Student: The target is a bacterial cytoplasmic protein, or possibly one domain of it: MPTQPLDPLTAREHTSRHRDALEASALCGCFYCLTTFPPTEIQEWWDDETTAVCPHCGVDAIIGDSVVALTPEFLKAMQAYWFQD

The starting antibody Fv is: VH: EVQLQESGPSLVKPSQTLSLTCSVTGDSVSRYGWSWIRKFPGNKLEYMGYIISSGRTYYHPSLKSRISITRDTSKNQYYLQLNSVTTEDTATYYCARLYLAYWGQGTSVTVSS VL: DIVLTQSPATLSVTPGDSVSLSCRASQSVKDLLHWYQQKSHESPRLLIKYVSESFSGIPSRFSGSGSGTDFTLSINSVETEDFGMYFCQQNRGMIWTFGGGTKLEIK

In silico complex, binder last:
């Protein structure tokens, strides 16, 4: 399991076409609405079933804990970089 | 393969409610998020809003007071309701899957006295 | 609202020409910028997602580039079936918006 944080730009490669990484995760997080959930809550995929849609807000902004230390601080940093600043 | 088809009136009078239906085949309406988009005369596209698989809805702020998106899983359909229309709501209306990879053909709606 | 400004409004070309279509955002959209094509009497179709990622089944002559506020859709060797409208779309802001479009026409 990764123990080091990723910066928001480097983390980008894990936020799409990422089905294998999400299914290998114990917990996923949406960095648009800041919710966390197990990968089994993901009902919708797009882009040839490779990119997950957030089950809570509908934005394709999900990352799993198989690739990052999934903390509230990390999710907030991702939200700020990708959606706010 | 997913197919979407819009249906509803082609002419609506000002102050009335525009009601459109999107019929979905090839996928379950309950499994995915679904969008409404419109194209005005002059080719301007506007994302109106969407409904996600949980049933929660999200609307363009300028439309929030008059728009409703709903679905009926037994008919495999979802709907647009736009209240208090004006001539500025004249457009071609499209239903689409949330991430716009699949669109319907579009249905032309004129709002006129 | 994030405004997307596309230029030129109309681009007249001969089949076989290579062209570039511009989309500029009023504020940074990072890489959350997508391209659609709409031919006459058809619904829009997704061409390019996230600036440069080709959608499934899209011909390789379509490519995208750019970042932040300045984006380009390139068509290498335009074919007759490519004529129509092209729109950029962003989903970074709270309100998802489209550009005003570029019409690609023959001649």
């Amino acid at each position: 399991m990764p123990t080091q944080p990723l910066d928001p730009l480097t983390a980008r490669e894990h936020t799409s076409r990422h089905r294998d990484a999400l299914e290998a995760s114990a917990l996923c997080g949406c960095f648009y609405c800041l919710t966390t959930f197990p990968p089994t809550e993901i009902q919708e995929w797009w882009d040839d079933e490779t990119t997950a849609v957030c089950p809570h807000c509908g934005v394709d902004a999900i990352i799993g804990d198989s690739v990052v230390a999934l903390t509230p601080e990390f999710l907030k940093a991702m939200q700020a970089y990708w959606f706010q600043d | 393969e997913v197919q979407l088809q819009e249906s509803g009136p082609s002419l609506v009078k000002p102050s009335q409610t525009l009601s459109l239906t999107c019929s979905v085949t090839g996928d379950s309406v309950s499994r995915y998020g679904w969008s409404w988009i419109r194209k005005f005369p002059g080719n301007k596209l506007e994302y109106m809003g969407y409904i996600i698989s949980s049933g929660r809805t999200y609307y363009h702020p300028s439309l929030k007071s008059r728009i409703s998106i709903t679905r009926d899983t037994s008919k495999n359909q979802y709907y647009l309701q736009l209240n208090s229309v004006t001539t500025e709501d004249t457009a071609t209306y499209y239903c689409a899957r949330l991430y716009l990879a699949y669109w319907g053909q579009g249905t032309s709606v004129t709002v006129s006295s | 609202d994030i405004v997307l400004t596309q230029s030129p409004a109309t681009l007249s070309v001969t089949p076989g020409d290579s062209v570039s279509l511009s989309c500029r955002a009023s504020q940074s959209v990072k890489d959350l910028l997508h391209w659609y094509q709409q031919k006459s009497h058809e619904s829009p179709r997704l061409l390019i997602k996230y600036v440069s990622e080709s959608f499934s089944g899209i011909p390789s002559r379509f490519s995208g580039s750019g970042s932040g506020t300045d984006f380009t859709l390139s068509i290498n060797s335009v074919e007759t079936e490519d004529f129509g409208m092209y729109f950029c779309q962003q989903n970074r802001g709270m309100i998802w918006t489209f550009g005003g479009g570029t019409k690609l026409e023959i001649k």

Tutor: All structures and binding effects here are predictions; none are measured.

Student: With each chain numbered sequentially, how does heavy Y58->T rate as a change to binding?

Tutor: Neutral, by prediction. Heavy Y58, in CDR-H2, hydrogen-bonds to the backbone of target H56 and rests against target C57. Threonine keeps neither contact, while heavy Y99 gains a hydrogen bond to target D60. The ring seems dispensable, but the starting design remains the parent.

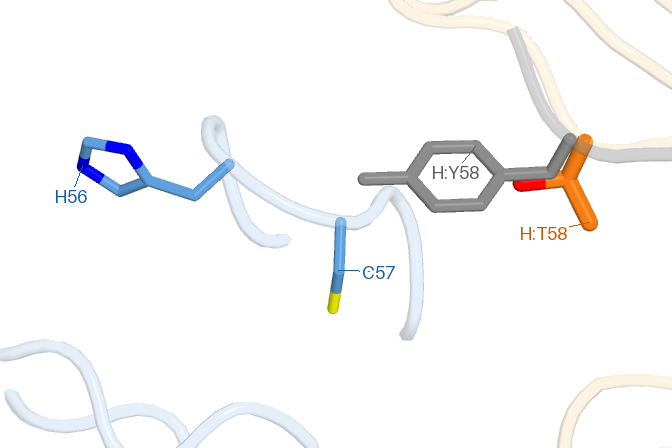
Heavy Y58->T near target H56 and C57, with the old side chain gray, the new one orange and target residues blue. In every panel, a dashed line is a polar contact in that particular model; the text goes by what most predictions agree on, which may be fewer bonds.

Student: Do light E53->T and M94->K together weaken or strengthen the association?

Tutor: They are predicted to strengthen it, and this design becomes the parent. In CDR-L2, light E53 forms a salt bridge with target R17 but sits near the like-charged target D47; threonine instead lies against target W46. In CDR-L3, light M94 only grazes target Y32, whereas lysine meets target Q84 and D85. Relieving repulsion may help, but the pose shifts and heavy-chain contacts rearrange, so neither change can take the credit alone.

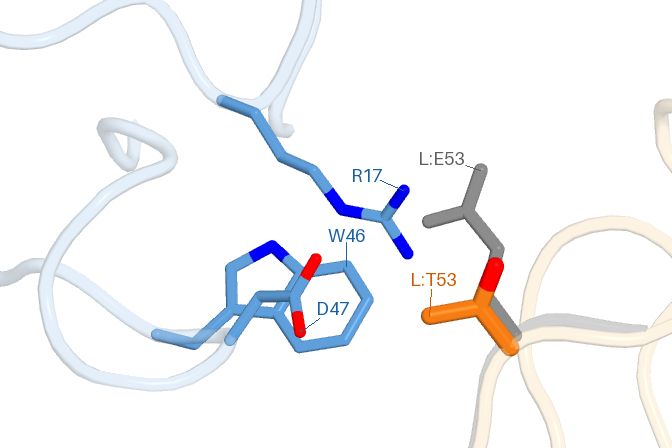
Light E53->T near target R17, W46 and D47, with the old binder laid onto the new pose.

Student: What is your best estimate for heavy Y32->W with heavy S53->Y?

Tutor: They weaken binding, by this estimate. In CDR-H1, tryptophan keeps the contacts with target V53, C54 and P55, and trades target G58 for Q43 and E44. In CDR-H2, tyrosine reaches target T35 but gives up serine's side-chain hydrogen bonds to target H56. That loss is a plausible cause, though the changes are not separated.

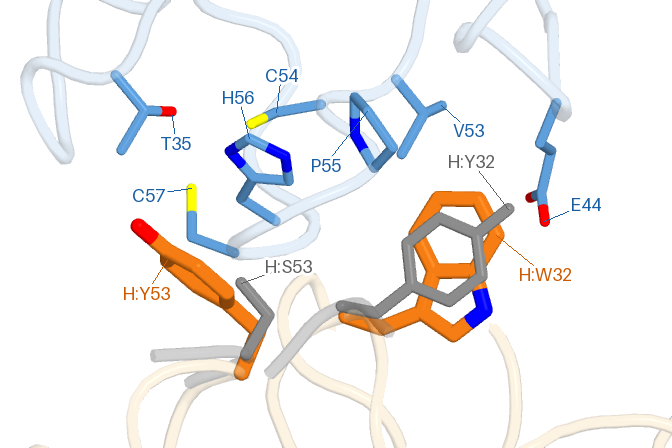
Heavy Y32->W and S53->Y near target T35, E44, P55 and H56.

Student: True or false: heavy I52->G and the parent bind about equally.

Tutor: False; the design is predicted to bind worse. This CDR-H2 isoleucine sits against target C57, and glycine has no side chain to replace it. The heavy chain also loses hydrogen bonds to target Q43 and Y32, and new contacts with target W46 apparently do not compensate.

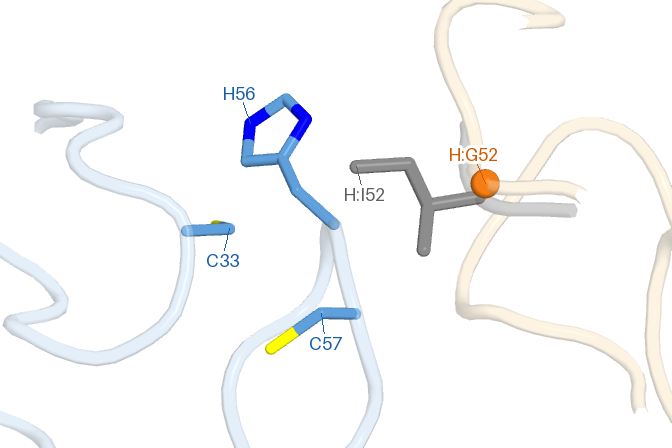
Heavy I52->G near target C33, H56 and C57.

Student: Tighter or looser after heavy Y58->L?

Tutor: Tighter, as modelled, so leucine is carried forward. In the current pose, neither residue makes a lasting contact with the target, and light R92 loses its hydrogen bond to the backbone of target W82. The contacts do not explain this gain.

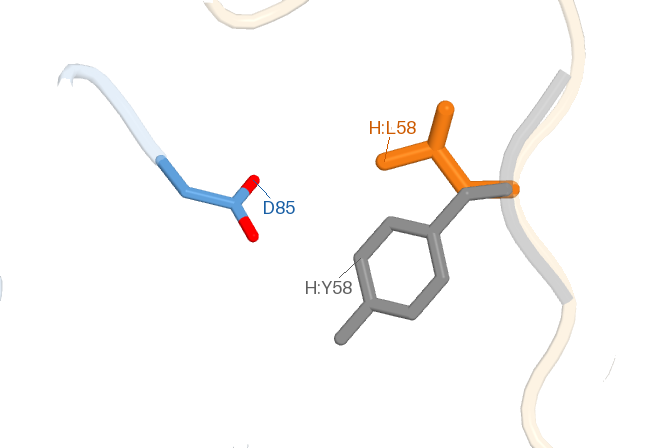
Heavy Y58->L, shown with target D85.

Student: What is the expected outcome of light N91->S?

Tutor: Binding is expected to stay about the same, so the parent stands. Both residues only brush target F83 from CDR-L3, which suggests little depends on this swap of small polar side chains.

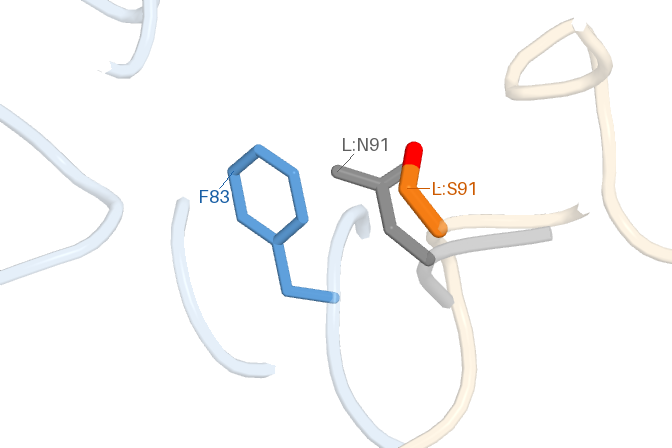
Light N91->S near target F83.

Student: How would you rate heavy Y99->P?

Tutor: Beneficial, by prediction, and it joins the parent. In CDR-H3, tyrosine lies against target V59 and D60; proline touches target V59 and W46. Heavy A101 and Y102 also come against target W46, with heavy Y102 adding a hydrogen bond, while light T53 loses touch with it. Proline's rigid, nonpolar ring may shape the loop to fit that tryptophan.

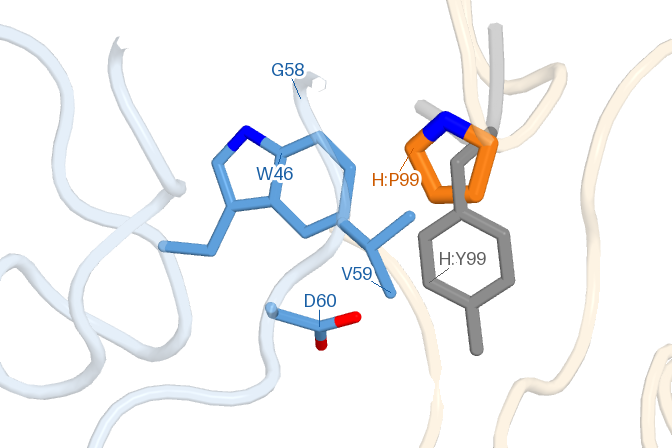
Heavy Y99->P near target W46, G58, V59 and D60.

Student: Does heavy P99->D weaken or strengthen the association?

Tutor: It weakens it greatly in the prediction. Aspartate still touches target W46 but loses target V59, the pose shifts, and heavy Y32 leaves target V53 and C54. A negative charge probably suits this hydrophobic spot poorly, especially with target D60 nearby.

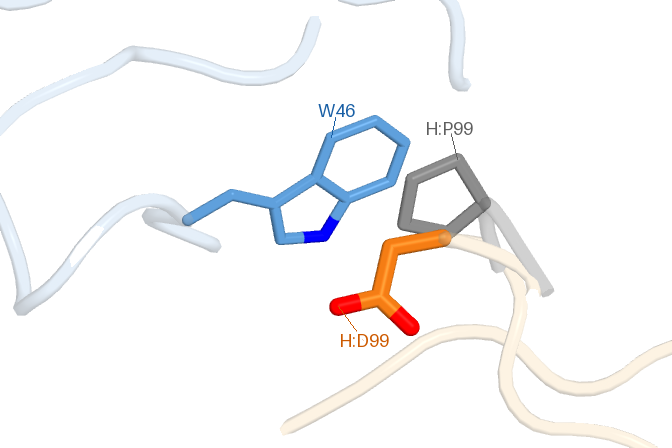
Heavy P99->D near target W46, with the old binder laid onto the new pose.

Student: Would you estimate that heavy P99->M strengthens, weakens or preserves binding?

Tutor: Preserves it, by this estimate. Methionine touches target W46 and V59 as proline does. Proline stays, but its rigidity appears optional: nonpolar contact with both residues may matter more, and neither tyrosine nor aspartate provides that here.

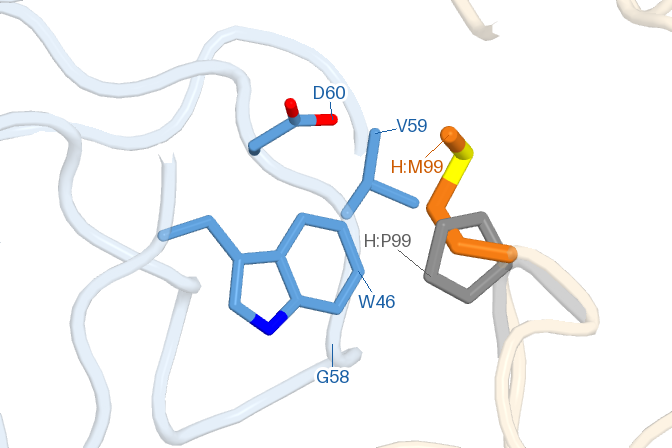
Heavy P99->M near target W46, G58, V59 and D60.

Student: Heavy R31->S with light T53->N binds about as well as the parent. True or false?

Tutor: True, as computed, so neither is kept. In CDR-H1, arginine's contact with target Q43 gives way to serine's faint touch on target P55. Asparagine hydrogen-bonds to target R17 and D47, which light T53 hardly reaches. The effects may cancel, or both may be small.

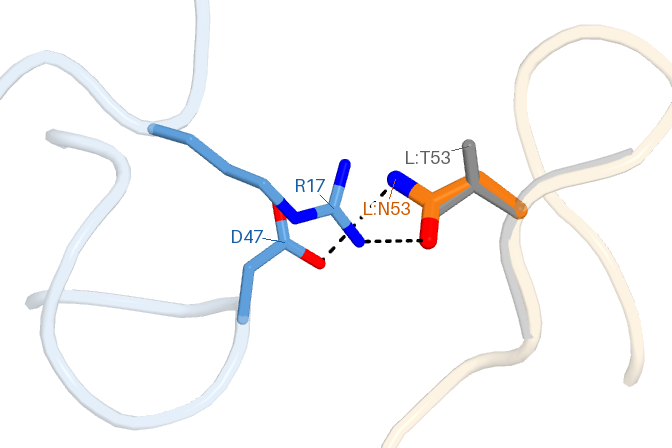
Light T53->N near target R17 and D47.

Student: Is binding tighter or looser after light F55->M?

Tutor: Neither, really, in the prediction. Both side chains lean on target W46 from CDR-L2, suggesting that a flexible hydrophobic group can stand in for the ring. The parent keeps phenylalanine.

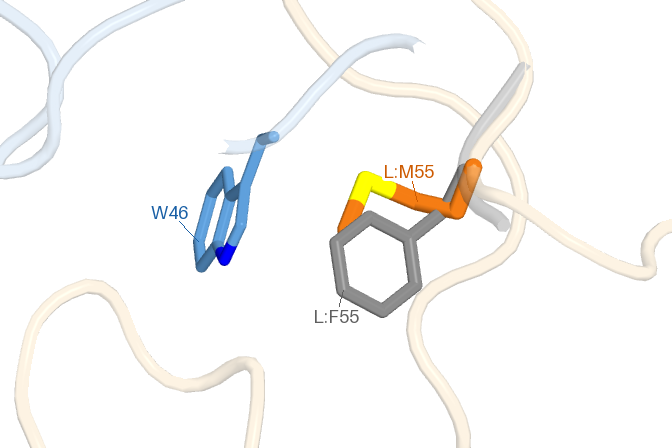
Light F55->M near target W46.

Student: What should I expect from heavy Y32->L?

Tutor: Predicted binding is about unchanged, and tyrosine stays. Leucine retains the backbone hydrogen bond with target P55 and the contacts with target P55 and G58, but not target V53 and C54. Heavy L98 and P99 pick up nearby contacts, which may offset the missing ring.

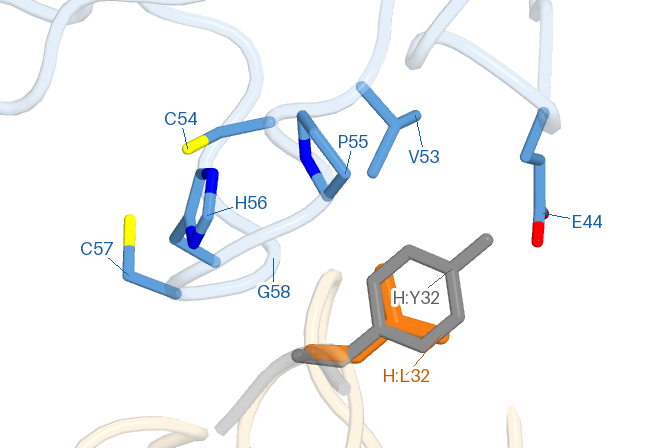
Heavy Y32->L near target V53, C54, P55 and G58.

Student: Rate heavy S53->Y combined with heavy P99->Y.

Tutor: Very harmful, by prediction. Heavy Y53 touches target T35 and H56 but loses all of serine's hydrogen bonds to the latter. Heavy Y99 meets target D60 instead of W46 and V59, and neighbouring CDR-H3 contacts with target W46 fall away. Tyrosine at heavy 99 already fares worse than proline on its own; the lost hydrogen bonds probably add to the cost.

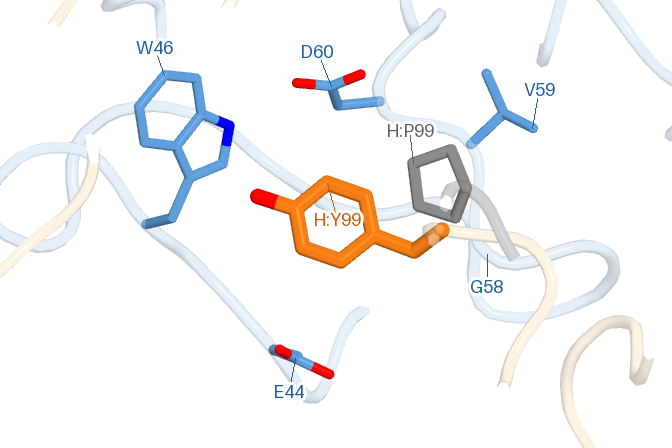
Heavy P99->Y near target W46, V59 and D60.

Student: Does light R92->F strengthen or weaken the association?

Tutor: It does neither, as modelled, so the parent stands. This CDR-L3 arginine hydrogen-bonds to the backbone of target Y81 and W82. Phenylalanine loses those bonds, keeps the contact with target Q84 and settles against target W82, perhaps an even exchange.

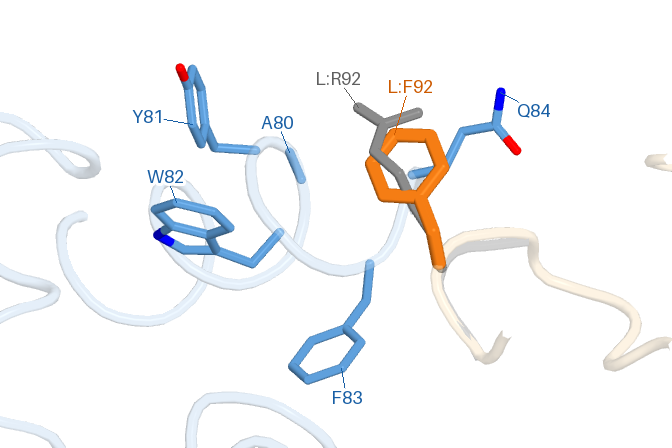
Light R92->F near target Y81, W82 and Q84.

Student: Could you estimate the effect of heavy Y32->H with light D31->W?

Tutor: They weaken binding, by this estimate. Histidine keeps target P55 and G58 but loses target V53 and C54. In CDR-L1, tryptophan replaces a salt bridge to target R12 with packing against target L9, R12, Y81 and W82. Leucine at heavy 32 sheds the same contacts without penalty, which casts suspicion on the lost salt bridge, though neither change is isolated.

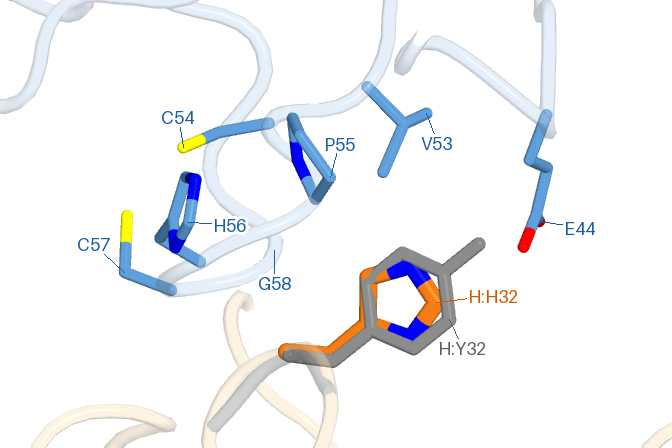
Heavy Y32->H near target V53, C54, P55 and G58.

Student: True or false: heavy Y32->E with heavy L98->G matches the parent.

Tutor: False; it is predicted to bind far worse. Glutamate keeps the backbone bond with target P55, but loses target V53 and C54 and brings a negative charge near target E44. In CDR-H3, glycine removes leucine's glancing contacts with target C57, G58 and V59. Repulsion and a floppier loop could both contribute.

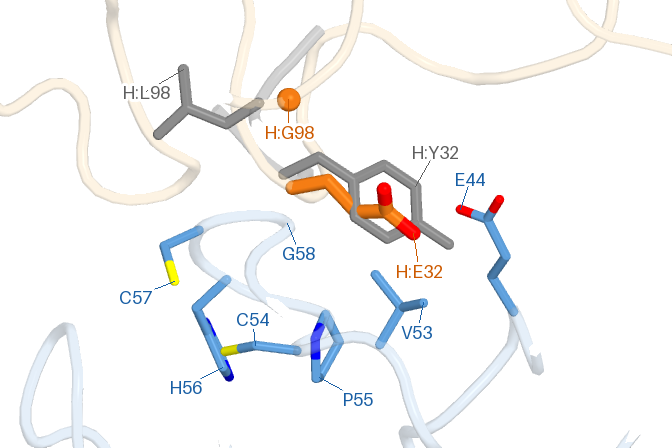
Heavy Y32->E and L98->G near target E44, P55, C57 and G58.

Student: Which design is best overall?

Tutor: The one carrying light E53->T and M94->K with heavy Y58->L and Y99->P. It is predicted to bind far better than the start, with a confidently modelled interface: VH: EVQLQESGPSLVKPSQTLSLTCSVTGDSVSRYGWSWIRKFPGNKLEYMGYIISSGRTLYHPSLKSRISITRDTSKNQYYLQLNSVTTEDTATYYCARLPLAYWGQGTSVTVSS VL: DIVLTQSPATLSVTPGDSVSLSCRASQSVKDLLHWYQQKSHESPRLLIKYVSTSFSGIPSRFSGSGSGTDFTLSINSVETEDFGMYFCQQNRGKIWTFGGGTKLEIK

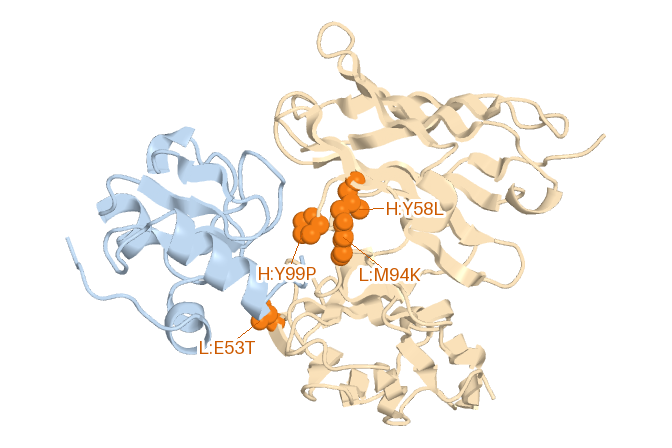
The final complex, with the target pale blue, the binder pale orange and side chains that differ from the start as orange spheres.

Student: What does this target want from a binder?

Tutor: The predictions favor nonpolar packing around target W46 and V59: proline or methionine at heavy 99, supported by heavy A101 and Y102, with phenylalanine or methionine at light 55. Along target P55 to G58, they favor tyrosine or leucine at heavy 32, isoleucine's bulk at heavy 52 and, probably, a small hydrogen-bonding serine at heavy 53.

In the best model, light D31 pairs with target R12, light K49 with target D47 and D60, and heavy R97 with target E44, though none of these charges is tested alone. Light T53 and K94 are favored as a pair, and heavy L58 for no evident reason, while light 91 and 92 tolerate the swaps tried.

The predictions argue against aspartate or tyrosine at heavy 99 and glycine at heavy 52. Less certainly, since they come from paired changes, they also discourage tyrosine at heavy 53, an acid at heavy 32, glycine at heavy 98 and giving up the salt bridge to target R12.